The binding site on molybdopterin adenylyltransferase poses a mixed chemical problem: nonpolar side chains lie among charged and polar groups, across helices and loops. A binder has to cover this surface while compensating for the water it displaces. Here the binder is a 65-residue helical minibinder. All structures and binding outcomes below come from prediction, and none has been measured.

Target sequence: MLTAKVITVSDRSFCGEREDLSGPAVKNLLERAGYAVGAVEVLPDEQPRIESALIHAADEEKLALIVTTGGTGFAPRDVTPEATIKVCEKLAPGIPEAMRAASMQITPKACLSRAAAGIRGTSLIINLPGSPKGACENLQAVLEPIEHGIYILQGGKE

Starting binder: QSIKDLYAEMASRFVGANREEQLAIVRETYEENSGEFDEDDLEEFARLAFELLREFENPDGYYDV

Structure prediction before any mutation:
């Protein structure tokens, strides 16, 4: 059973001003896809804290899949892709390309996503949009191929 | 199971579902769980279900701009 973690990046959710509905929705989608998912972690839009959380999940927890929701747009505080790029050893640009391609069928505003994806150690890290709909639609678009990619990343001996 | 948990379940099931299927998901979730709802739960469920249906009706609504 593959392990996963969901990280919600939102100043407002972190300080309690907004209910986090996106993290739990993504967690539920991953559980339905067969992942073992821990509790959602909520972080503010602060690059060092996002980097530290991603590093901990990859290096210490050794989780197969780490997904973030939020911080991928044009707002000045949106830095999740920059944190992700910083901590990844290899980038996997085809994943956000596939997510944007699928979302472009729904809205041309999908081109405004700055989402990234990459590999650290044996962990795949993927950024998702901050809304429940956007996060779940983007993740669903890549669920099948990333399962294969994670299998290879984990050594392919299962 | 909290109303927020029911929202999360519905949201994940909405993906790829057409409008008729989305309405069915909401009705099924209500029918399976409403026996446990107090008045506040019912109000919250209705609010979150309508919010979810409106969110998925709006193709532009999930990009934070």
């Amino acid at each position: 059973m593959l392990t996963a973690k969901v990280i919600t990046v939102s100043d407002r959710s972190f300080c309690g001003e907004r209910e986090d509905l996106s993290g739990p929705a993504v967690k539920n989608l991953l559980e339905r896809a067969g992942y073992a998912v821990g509790a959602v972690e909520v972080l503010p839009d602060e690059q060092p804290r996002i980097e530290s959380a991603l590093i901990h999940a990859a290096d210490e927890e050794k989780l197969a899949l780490i997904v973030t929701t939020g911080g991928t747009g044009f707002a000045p505080r949106d830095v999740t892709p920059e944190a992700t790029i910083k901590v990844c050893e290899k980038l996997a640009p085809g994943i956000p390309e596939a997510m944007r391609a699928a979302s472009m069928q729904i809205t041309p505003k999908a081109c405004l996503s700055r989402a990234a994806a990459g590999i650290r150690g044996t962990s795949l890290i993927i950024n998702l949009p901050g809304s429940p709909k956007g996060a779940c639609e983007n993740l669903q678009a890549v669920l099948e191929p990333i399962e294969h990619g994670i299998y290879i990343l984990q050594g392919g001996k299962e | 199971q909290s109303i927020k948990d029911l929202y999360a379940e519905m949201a994940s099931r909405f993906v790829g579902a057409n409008r008729e299927e989305q309405l069915a998901i909401v009705r099924e979730t209500y029918e399976e769980n409403s026996g446990e709802f107090d008045e506040d739960d019912l109000e919250e469920f209705a609010r979150l279900a309508f919010e979810l249906l409106r969110e998925f009706e709006n193709p532009d609504g999930y990009y934070d701009v």

Each candidate is made from the baseline, the best design so far, and compared with it. Mutated positions always belong to the binder.

## Candidate 1

Would I regret ordering A to L at position 11 with P to K at position 59? A11 grazes target A25, and P59 rests against target I106.

Result: Probably; predicted binding worsens. L11 reaches target A25, P132 and C136, but K59 only brushes the target, and binder Y7 loses target P132. The losses may outweigh the new packing, though neither mutation is tested alone.

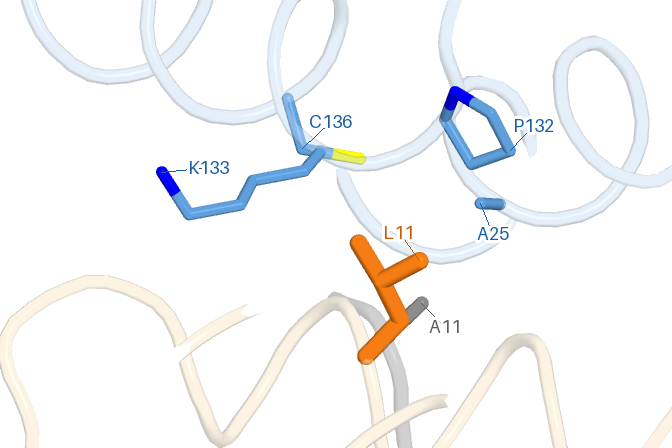
A to L at position 11, with the old side chain gray, the new one orange, and target A25, P132, K133 and C136 blue. Each close-up shows one of several predicted models, with close polar atoms joined by dashes; the discussion ignores those that don't recur across predictions.

## Candidate 2

Does binding drop with R to Y at position 13 and Y to Q at position 63? R13 skims target R32, while Y63 lies against target T107, K109 and A110.

Result: Yes, predicted binding drops. Y13 settles against target R32, but Q63 finds no lasting partner. Losing the ring's packing at position 63 is the likelier cause.

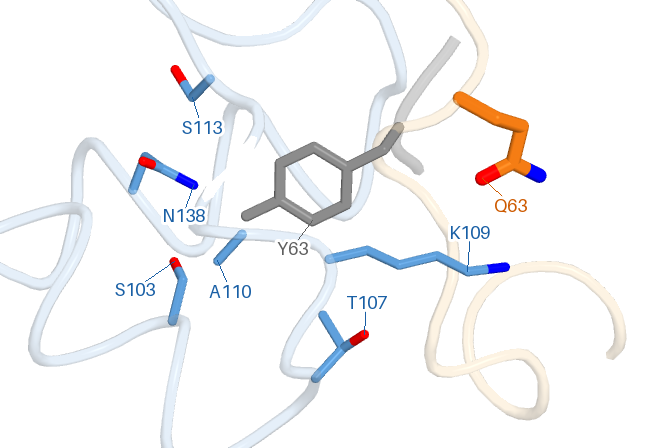
Y to Q at position 63, near target T107, K109 and A110.

## Candidate 3

Good or bad for binding: S to V at position 12? S12 hydrogen-bonds to target N28 and R32 and touches target L29.

Result: Good, by prediction, and V12 enters the baseline. Valine gives up the hydrogen bonds and nestles against the same residues, suggesting that this patch rewards nonpolar contact.

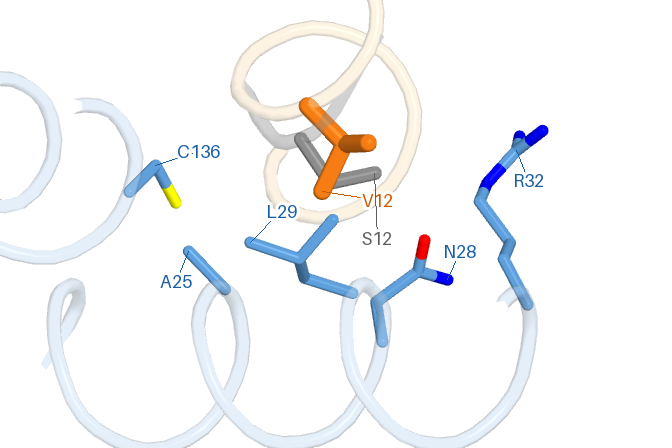
S to V at position 12, near target N28, L29 and R32.

## Candidate 4

Is binding tighter or looser with F to D at position 56? F56 leans on target K133.

Result: Far looser, as modelled. D56 forms a salt bridge with target K133 but sits near the negative target E137. Repulsion and the lost aromatic surface probably cost more than the bridge returns.

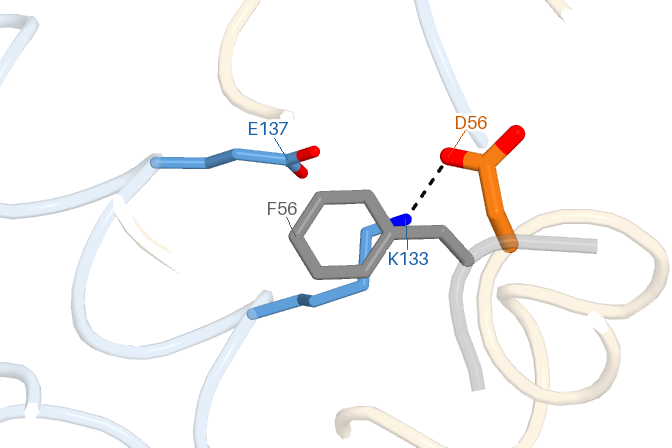
F to D at position 56, near target K133 and E137.

## Candidate 5

Would I regret A to L at position 8 with F to Y at position 56? A8 fits against target P24, A25 and N28, and F56 against target K133.

Result: Probably; predicted binding is far worse. The binder cannot be placed reliably, so its new contacts are unknown. Leucine may be too bulky here, but the tyrosine could also contribute.

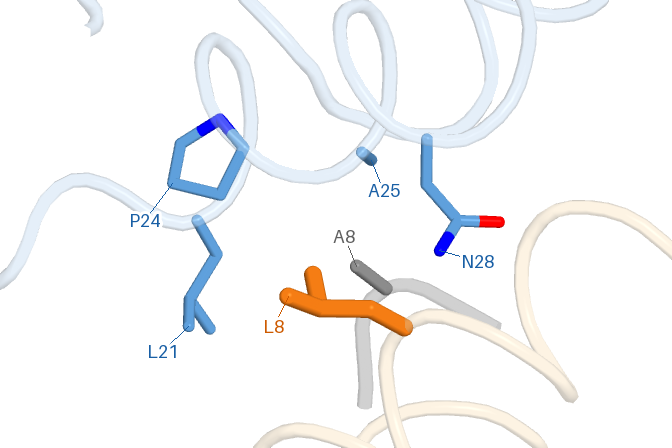
A to L at position 8, near target L21, P24, A25 and N28.

## Candidate 6

Does binding fall with E to K at position 9 and E to D at position 55? E9 lightly touches target N28 and R32. E55 lies along target P132 and K133, hydrogen-bonding to target S131 and the K133 backbone.

Result: Yes, computed binding falls. K9 remains peripheral, while D55 loses the hydrogen bonds and most of the packing. Aspartate is plausibly too short.

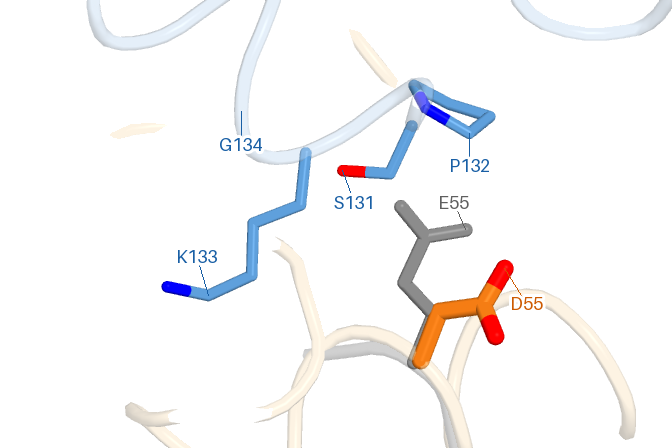
E to D at position 55, near target S131, P132 and K133.

## Candidate 7

Good or bad: Y to F at position 62? Y62 touches target G134 and hydrogen-bonds to target S103 and, through its backbone, target S131.

Result: Neither; predicted binding is about the same, and the baseline keeps Y62. F62 loses those contacts and merely grazes target K109. The contacts do not explain why this costs so little.

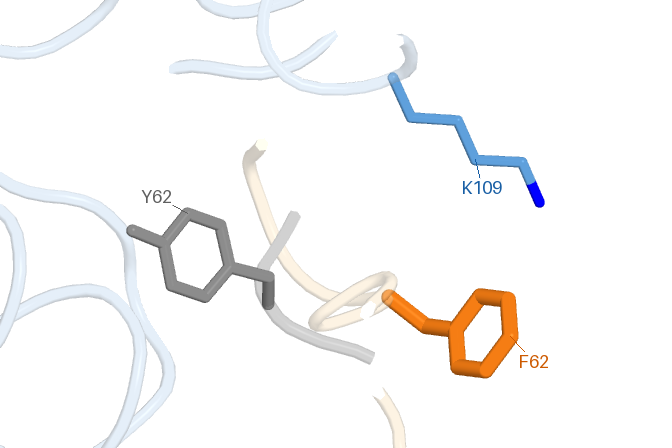
Y to F at position 62, near target K109, with the old binder overlaid on the new pose.

## Candidate 8

Tighter or looser with A to G at position 8? The A8 methyl group sits against target P24, A25 and N28.

Result: Looser, by prediction. G8 hardly reaches those residues, although binder E9 gains contact with target N28. The methyl probably fills a small space, and glycine may also destabilize the helix.

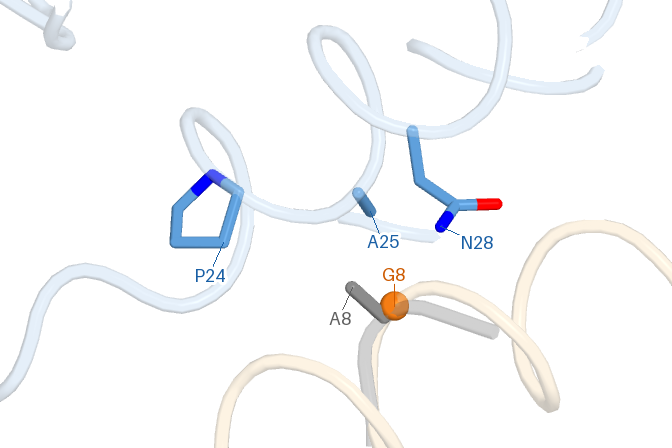
A to G at position 8, near target P24, A25 and N28.

## Candidate 9

Would I regret ordering K to I at position 4 with V to Y at position 12? K4 touches target E19 and L21 and hydrogen-bonds to the target D20 backbone. V12 meets target N28, L29 and R32.

Result: Not really; predicted binding is essentially unchanged, and the baseline stays. I4 contacts target E19 and P24, while Y12 retains target L29 and R32. Both mutations may be tolerated, or their effects may cancel.

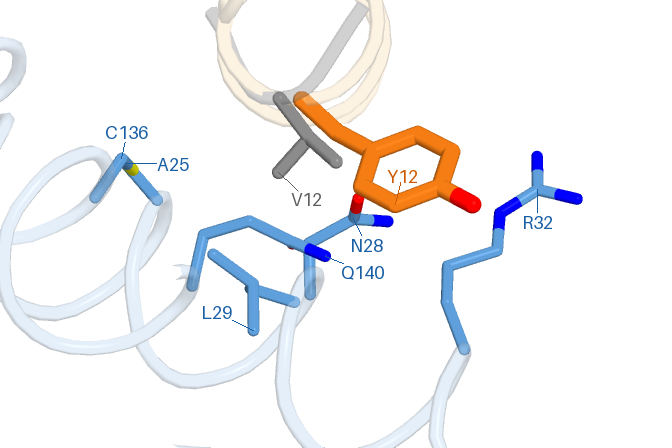
V to Y at position 12, near target N28, L29 and R32.

## Candidate 10

Does binding drop with P to E at position 59 and D to G at position 64? In this baseline, P59 skims target I106, T107 and K133, and D64 has no consistent partner.

Result: No, it holds roughly steady in the model, and neither mutation is kept. E59 rests on target I106, and G64 brushes target G73 and D78, apparently adding little.

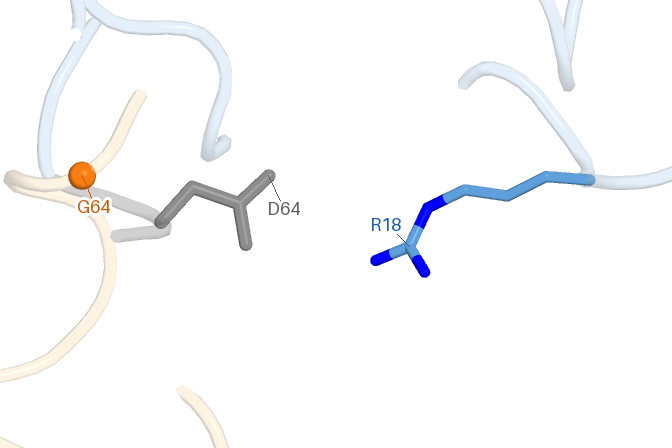
D to G at position 64, with target R18.

## Candidate 11

Good or bad for binding: E to F at position 55? E55 hydrogen-bonds to target S131 and the backbone of target K133, lying along P132 and K133.

Result: Bad, as computed. F55 contacts target S131 and P132 but loses K133 and the hydrogen bonds, while binder K4 loses target L21. A rigid ring may follow this surface less well than a flexible chain.

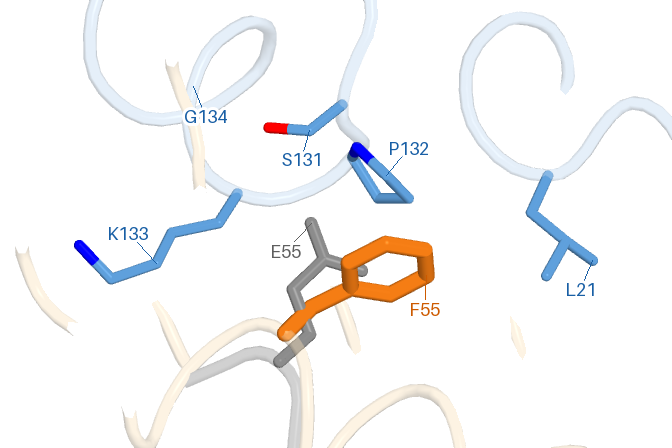
E to F at position 55, near target S131, P132 and K133.

## Candidate 12

Tighter or looser with E to M at position 55 and Y to S at position 62? E55 engages target S131 through K133, and Y62 meets target S103, S131 and G134.

Result: Tighter, by prediction, and both mutations join the baseline. M55 preserves packing against target P132 and K133. S62 keeps the backbone bond to target S131 and adds hydrogen bonds to target K133 and E137. The backbones of binder P59 and G61 also bond to target K133 and S131, respectively. This network may explain the gain, but neither mutation earns sole credit.

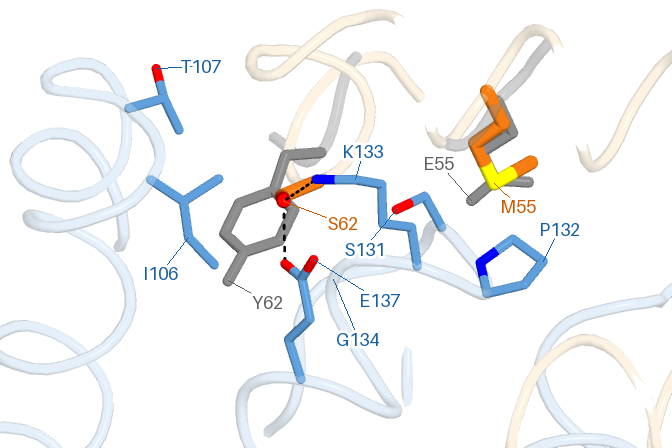
Y to S at position 62 and E to M at position 55, near target S131, P132, K133 and E137.

## Candidate 13

Would I regret R to Q at position 47 with Y to R at position 63? R47 forms a salt bridge with target E19. Y63 hydrogen-bonds to target S103 and N138 and nestles against target T107, A110 and P129.

Result: Probably; modelled binding weakens. The bridge disappears, R63 sits near the positive target K109, and binder P59 and S62 lose hydrogen bonds. Either mutation could be responsible.

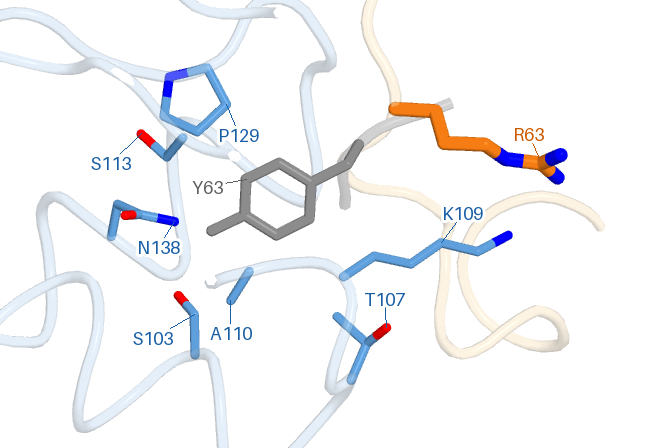
Y to R at position 63, near target S103, K109 and N138.

## Candidate 14

Does binding drop with A to L at position 8 and F to R at position 56? A8 now rests on target P24, and F56 on target K133.

Result: Yes, predicted binding drops steeply, with no dependable bound arrangement. The leucine shared with candidate 5 suggests crowding, but both candidates also remove F56, so the cause remains unresolved.

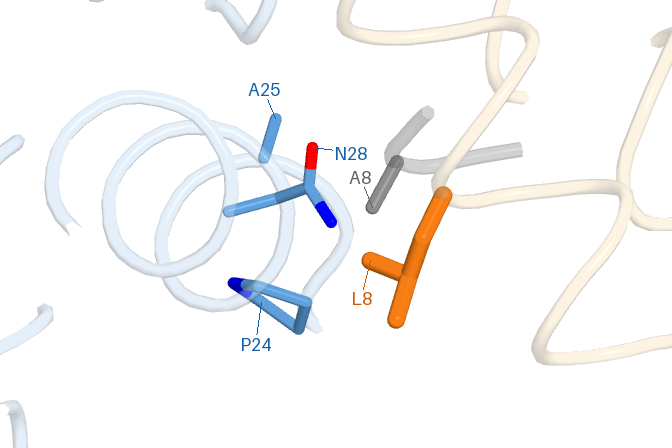
A to L at position 8, near target P24, A25 and N28.

## Candidate 15

Good or bad: E to F at position 51 with V to Q at position 65? Neither existing residue touches the target consistently.

Result: Good for predicted binding, and both are carried forward. F51 covers target L21 and P132, and Q65 meets target S131. Binder Y7 trades contact with target P132 for a hydrogen bond to the target L21 backbone. Burying nonpolar surface plausibly helps, though the mutations are not separated.

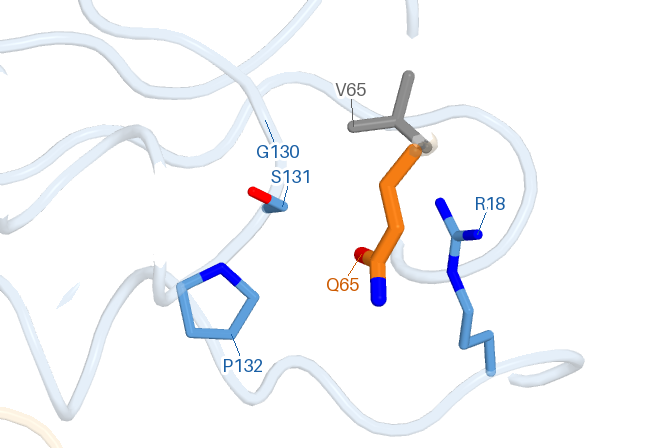
V to Q at position 65, near target R18, G130, S131 and P132.

## Candidate 16

Tighter or looser with R to I at position 47 and F to Y at position 51? R47 pairs with target E19, and F51 covers target L21 and P132.

Result: Looser, as modelled. Y51 keeps the same partners, but I47 makes no lasting contact. The lost salt bridge is a likely cause, although a hydroxyl near nonpolar surface could also hurt.

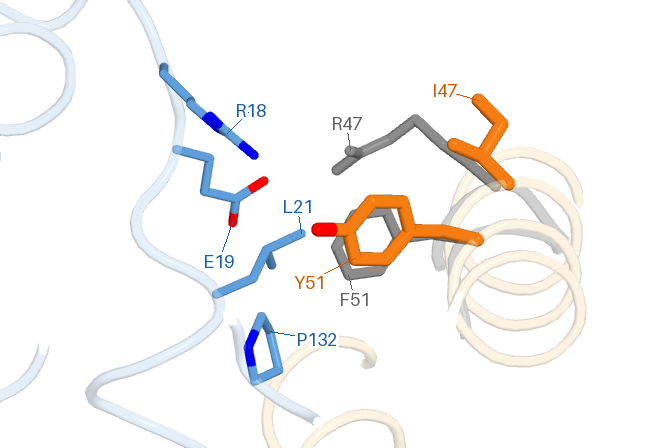
F to Y at position 51 and R to I at position 47, near target E19, L21 and P132.

## What the predictions favor

Candidate 15 is the best design overall, with far better predicted binding than the start. It carries V12, F51, M55, S62 and Q65.

Final binder: QSIKDLYAEMAVRFVGANREEQLAIVRETYEENSGEFDEDDLEEFARLAFFLLRMFENPDGSYDQ

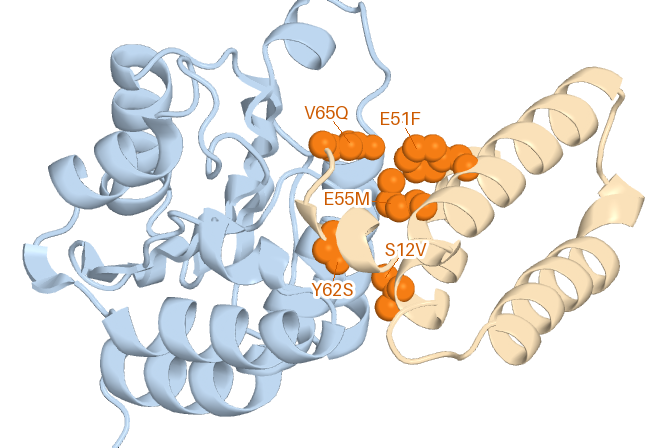
The final complex, with the target pale blue, the binder pale orange, and side chains that differ from the start as orange spheres.

On the binder's first helix, the predictions favor a small alanine at position 8 against target P24, and a nonpolar side chain such as valine at 12 against target L29 and R32. On the third helix, they favor arginine at 47 for target E19, phenylalanine at 51 over target L21 and P132, a long, flexible side chain at 55, and phenylalanine at 56 beside target K133. Near the binder's end, they favor serine at 62 for hydrogen bonding, tyrosine at 63 for both packing and hydrogen bonding, and glutamine at 65 beside target S131.

The predictions disfavor glycine at 8, phenylalanine at 55 and aspartate at 56, each tested alone. Less certainly, because the mutations come in pairs, they argue against leucine at 8, shortening residue 55, and replacing binder R47 or Y63.